Student: The target is a bacterial GIY-YIG domain-containing protein, possibly just one domain of it: MEVTVYILRCADGSYYTGLTKQDIEARVWEHNAAIYDGYTRHRLPVELVFTETYDRILDAIVRERQIKGWSRVKKQALIAMNYEGLPELSKNRSKRSG

The starting binder is a 68-residue minibinder: QSEYERKKERVRELIAEAREMIKNGEPLDDIYDVVIEIYDVLNSVKDKKELMPKIDKVEERLEEIESQ

Here is the predicted structure of the unmutated complex.
């Protein structure tokens, strides 16, 4: 079973951390459609900026709580690492010494 | 009554539901669906201090069940 931990950047620059067993694009669409009467409703549109997939829901919960408790700067660092962690791209640019 | 109090009440109901499902030995996947909904609604609650210890206990019990 797959669970996705995700971060949305809201229109006011704040971050929303969530969990879903659904397809992540469907989940993001639901947020932007104002279906959820909560945090993101007043901060639309939202943009997906981070995902991590877990096989165990309990591991995803631990991670989501960890991220939710982080400062804004620490969340931003995580988001930046996610972009640098893309294996199909030019990640090797930062490895100069062989 | 305010929207925030309504959301807090909803979280209390979901916590109680998860606790009852644990006591009844319901499938973990079903209980985790309830926990995921708790976190979704919790984002709309301003004062979480009363709720977080109860959620912690639910998660601790689920971890214990999974390790059996």

Where do they meet?

Tutor: The target presents a nonpolar patch formed by L19, I57, L58 and I61, the basic residues K21, R27, R56, R65 and K68, a strand carrying Y16, and a stretch from D37 to Y39. The binder faces these mainly with its second and third helices. All structures and binding outcomes here are computed, and none has been measured.

Student: What does D33E do, in the binder's second helix?

Tutor: Predicted affinity decreases. D33 forms a salt bridge with target K21, and with glutamate the complex has no reliable pose. The charge is unchanged, so side-chain length may matter here.

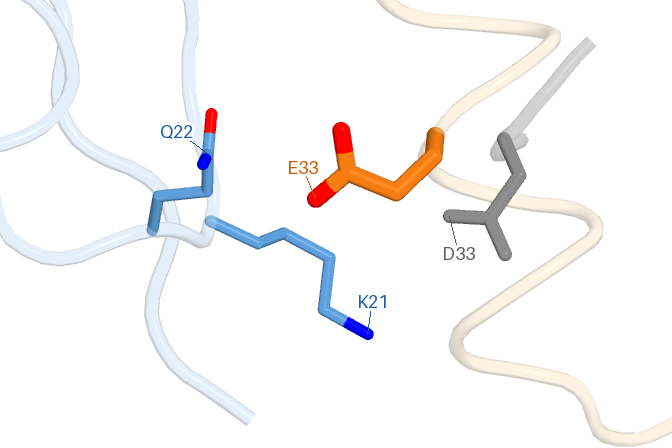
D33E near target K21 and Q22, with the old side chain gray, the new one orange and target residues blue. Here and below, any dashes link polar atoms that lie close in one sampled model; the discussion ignores those that don't recur across predictions.

Student: And D33R?

Tutor: It is also disfavored by the calculation. Arginine replaces the salt bridge to target K21 with a likely repulsion, and the pose is again uncertain. D33 stays.

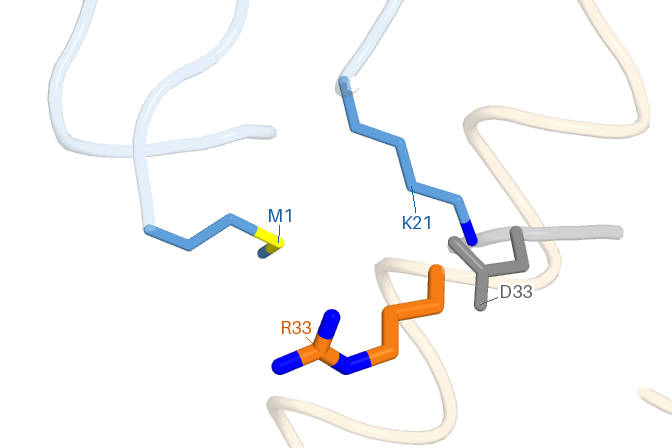
D33R with target M1 and K21.

Student: How about D40K, further along that helix?

Tutor: That is predicted to diminish binding. D40 hydrogen-bonds to target Y16 and pairs with target R27. The lysine variant cannot be placed confidently, perhaps because it puts a long, positive side chain beside that arginine.

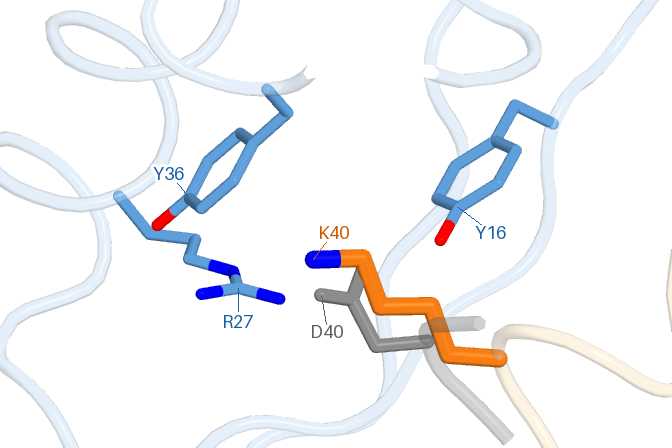
D40K with target Y16, R27 and Y36.

Student: What happens with S44N?

Tutor: Predicted affinity increases, making this the reference, the best design so far. Asparagine keeps serine's hydrogen bond to the backbone of target Y39 and adds packing against target G38. Glycine leaves its backbone exposed, which plausibly suits the slightly larger polar group.

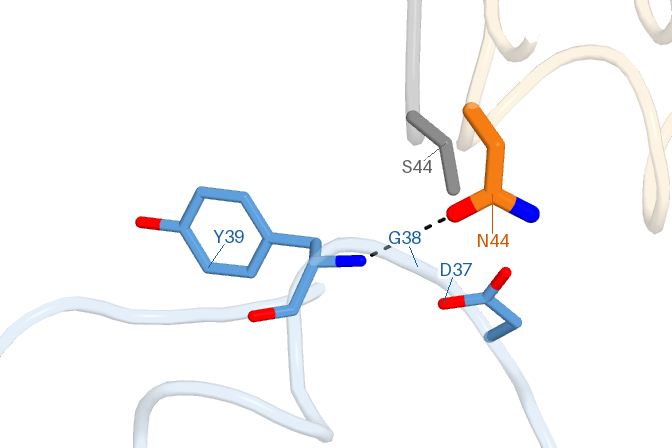
S44N with target D37, G38 and Y39.

Student: And K7Y, in the first helix?

Tutor: The calculation favors it, and it is carried forward. Lysine hydrogen-bonds to the backbone of target D37, whereas tyrosine bonds to D37 and to the backbone of target G38. Its hydroxyl, held on a rigid ring, may fit this loop better than a flexible lysine.

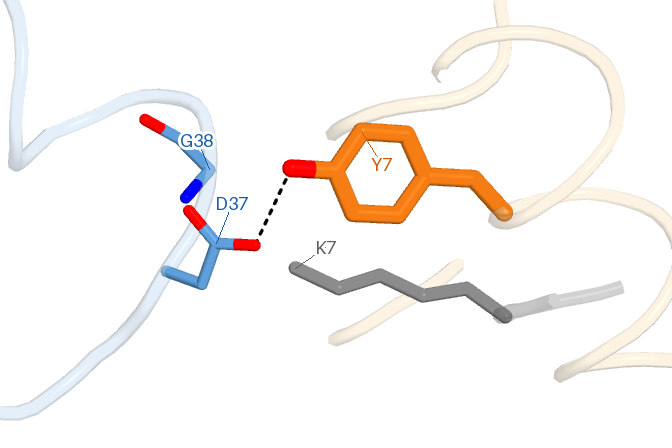
K7Y with target D37 and G38.

Student: What about E26A, in a binder loop?

Tutor: Predicted affinity is essentially unchanged. Neither residue makes lasting contact with the target, and the reference keeps E26.

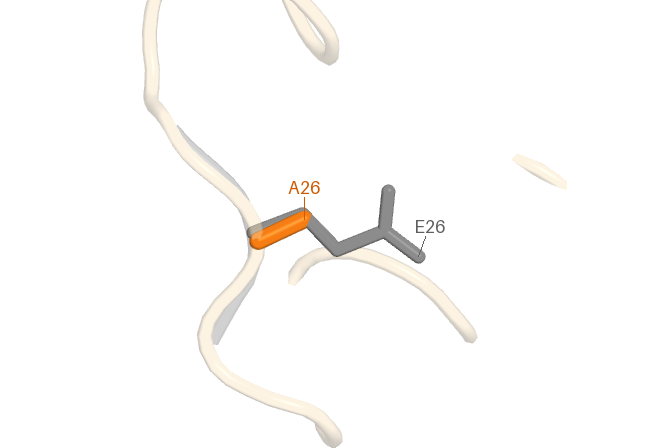
E26A, with no target residue close enough to draw.

Student: How does Y7H compare?

Tutor: The calculation rates it about level, so Y7 remains. Histidine trades tyrosine's bonds to target D37 and G38 for one to the D37 backbone. Either polar ring seems to serve.

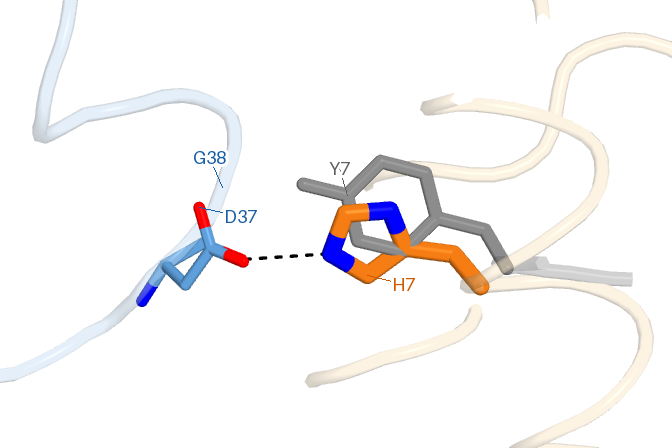
Y7H with target D37 and G38.

Student: What does L62R do, in the third helix?

Tutor: Predicted affinity decreases sharply. L62 only grazes target L58, yet arginine leaves no dependable pose. A long, charged side chain may be unwelcome beside that nonpolar patch, or may disturb the binder's own packing.

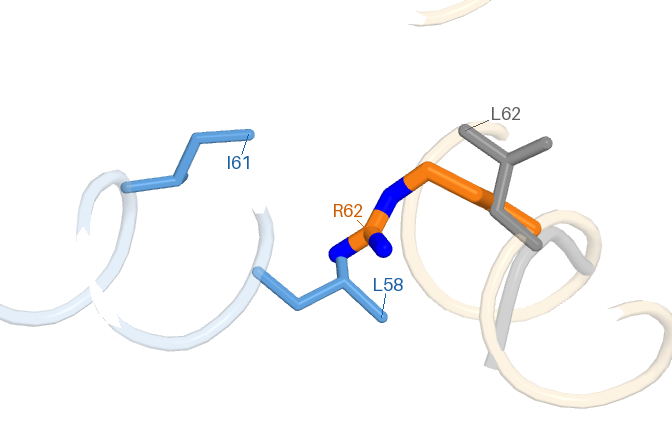
L62R laid onto the earlier design's pose, with target L58 and I61.

Student: And E59Q?

Tutor: It makes little predicted difference and is not kept. E59 rests against target L58 and I61 and forms a salt bridge with target R65, while glutamine only brushes them. That bridge appears dispensable.

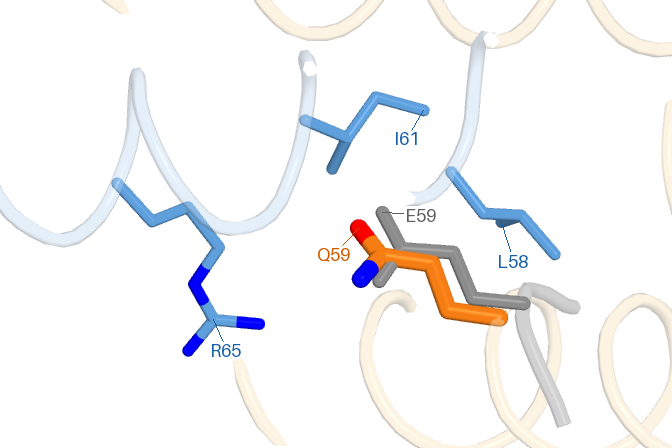
E59Q with target L58, I61 and R65.

Student: Then what about E59K?

Tutor: It is strongly disfavored by the calculation, with no convincing pose. Since neutral glutamine is tolerated, the likely trouble is bringing a positive charge near target R65. Removing a charge and reversing it are different tests.

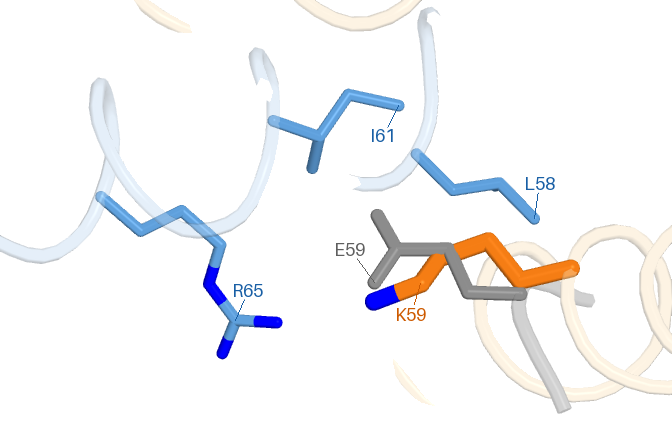
E59K with target L58, I61 and R65.

Student: How does N44R fare?

Tutor: It is predicted to diminish binding greatly. N44 lies against target G38 and bonds to the backbone of target Y39, but with arginine the arrangement becomes uncertain. A spot that takes serine or asparagine may lack room for it.

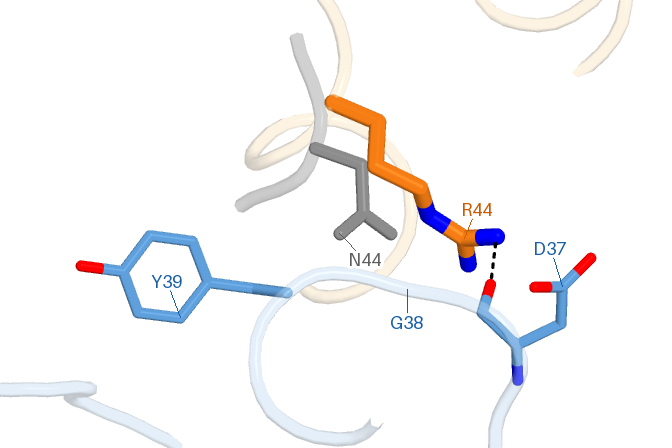
N44R with target D37, G38 and Y39.

Student: What about a combined round, A16K + E59D + L62I?

Tutor: Together they are predicted to boost binding, and they enter the reference. Binder position 16 stays clear of the target. D59 retains the contact with target I61 and the bridge to R65 but leaves L58, which I62 now packs against more fully than leucine does. Elsewhere, binder Y7 settles on target G38, binder Y32 shifts from target L58 to M1, and binder D29 leaves M1. Better nonpolar packing may help, but no change can be credited alone.

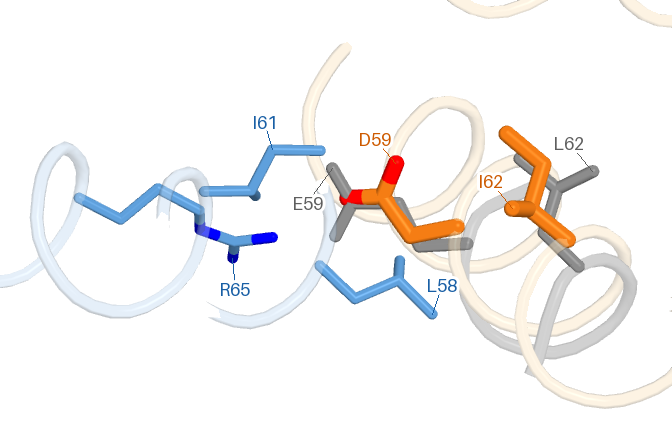
E59D + L62I with target L58, I61 and R65.

Student: And Y32Q + D59S + E63N + E66D?

Tutor: Predicted affinity falls steeply. Q32 still meets target M1 and I57, and N63 still meets L58. However, S59 loses the bridge to target R65 and scarcely reaches I61, while D66 gives up the bridge to target R56. Binder M52 gains contact with R65, but binder N44 and I62 lose their packing. Shortening several side chains at once probably loosens the fit.

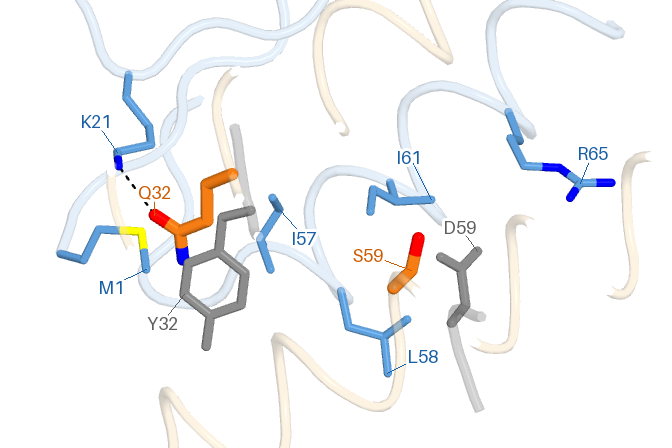
Y32Q + D59S with target M1, K21, I57, L58, I61 and R65.

Student: What does E66K do?

Tutor: The calculation heavily disfavors it. E66 pairs with target R56, and the lysine variant has no trustworthy pose. Repulsion between like charges is a reasonable explanation.

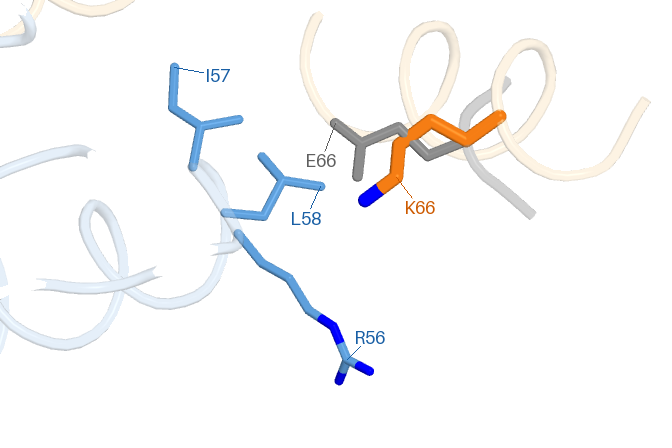
E66K with target R56, I57 and L58.

Student: How about D40G?

Tutor: Predicted affinity increases, and G40 joins the reference. The hydrogen bond to target Y16 and the bridge to R27 disappear, leaving only a faint touch on Y16, while binder I36 gains packing on target T20. Removing the side chain may let the helix sit closer, or spare the cost of burying a charge. That suggests D40K suffers from what lysine adds, more than from losing aspartate.

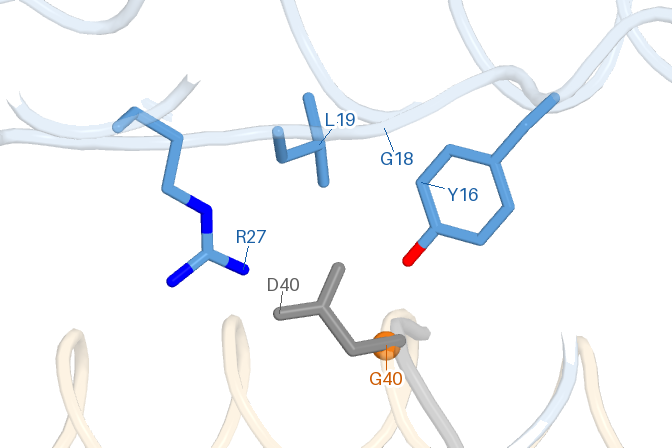
D40G with target Y16, G18, L19 and R27.

Student: And D29T + E63M + E66D?

Tutor: That set is predicted to weaken binding severely. In the reference, D29 makes a backbone hydrogen bond and a salt bridge with target K21, E63 lies against target L58, and E66 pairs with target R56. The variant yields no credible pose. E66D appears in both combinations that fall this far, which makes it a suspect, but it is never tested alone.

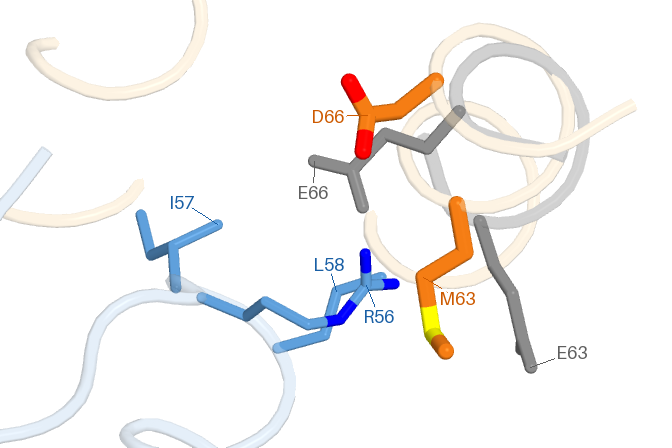
E63M + E66D laid onto the earlier design's pose, with target R56, I57 and L58.

Student: What comes of Y4E + E26A + K48D + S67K?

Tutor: The calculation favors the set, which becomes the reference. None of these positions steadily touches the target before or after, so contacts do not explain the gain. E26A alone is neutral in the earlier round, and the others are not tested separately.

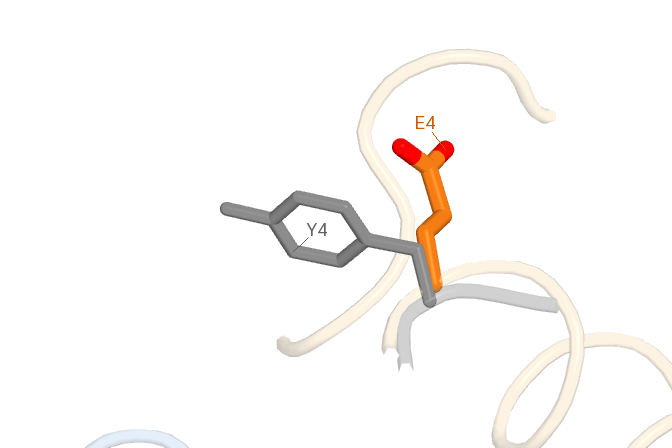
Y4E, with no target residue close enough to draw.

Student: And D29P?

Tutor: Predicted binding holds about steady, so D29 stays. Proline keeps the backbone hydrogen bond to target K21 and loses the salt bridge, suggesting that the charge here contributes little.

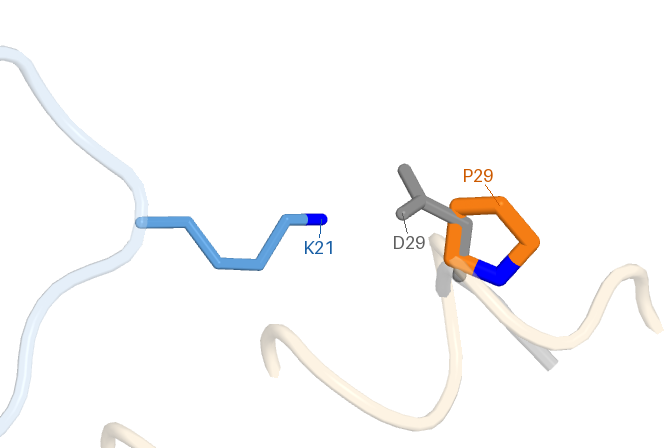
D29P with target K21.

Student: Which design is best overall?

Tutor: The one carrying Y4E + K7Y + A16K + E26A + D40G + S44N + K48D + E59D + L62I + S67K. Its predicted binding is far better than the start's, and its interface is modelled with confidence: QSEEERYKERVRELIKEAREMIKNGAPLDDIYDVVIEIYGVLNNVKDDKELMPKIDKVDERIEEIEKQ

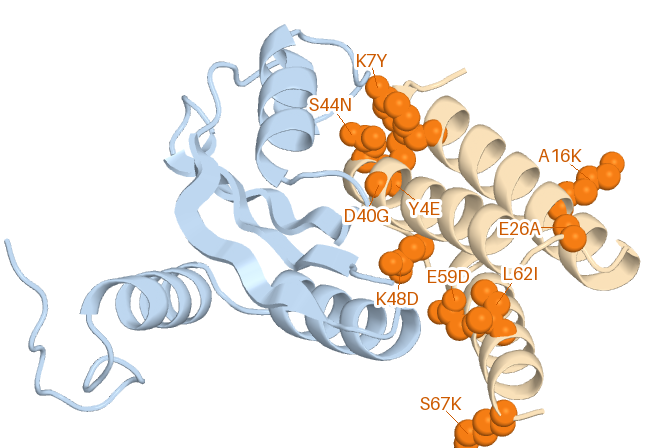
The whole final complex, with the target pale blue, the binder pale orange and side chains that differ from the start as orange spheres.

Student: So what does this target want from a binder?

Tutor: The predictions favor covering its nonpolar patch. Binder Y32, I36 and Y39 collectively pack on target M1, L19, I57 and I61, while binder D59, I62 and E63 gather around target L58. Binder N43 hydrogen-bonds to target Y16, K68 and the T17 backbone, though it is never varied, and neither are binder I36 and Y39.

For the target's stretch from D37 to Y39, they favor tyrosine or histidine at binder position 7 and asparagine at 44. At binder position 40, glycine beats both charged residues tried.

Around the edge, they favor binder D33 opposite target K21, and the untested binder D56 pairs with target R65. Binder position 59 takes an acid or glutamine. Glutamate is the safest choice at binder position 66, although its bridge to target R56 is not evident in the final model.

What they disfavor most consistently is lysine or arginine at binder positions 33, 40, 44, 59, 62 and 66. Lengthening D33 or shortening several interface side chains together is also predicted to weaken binding.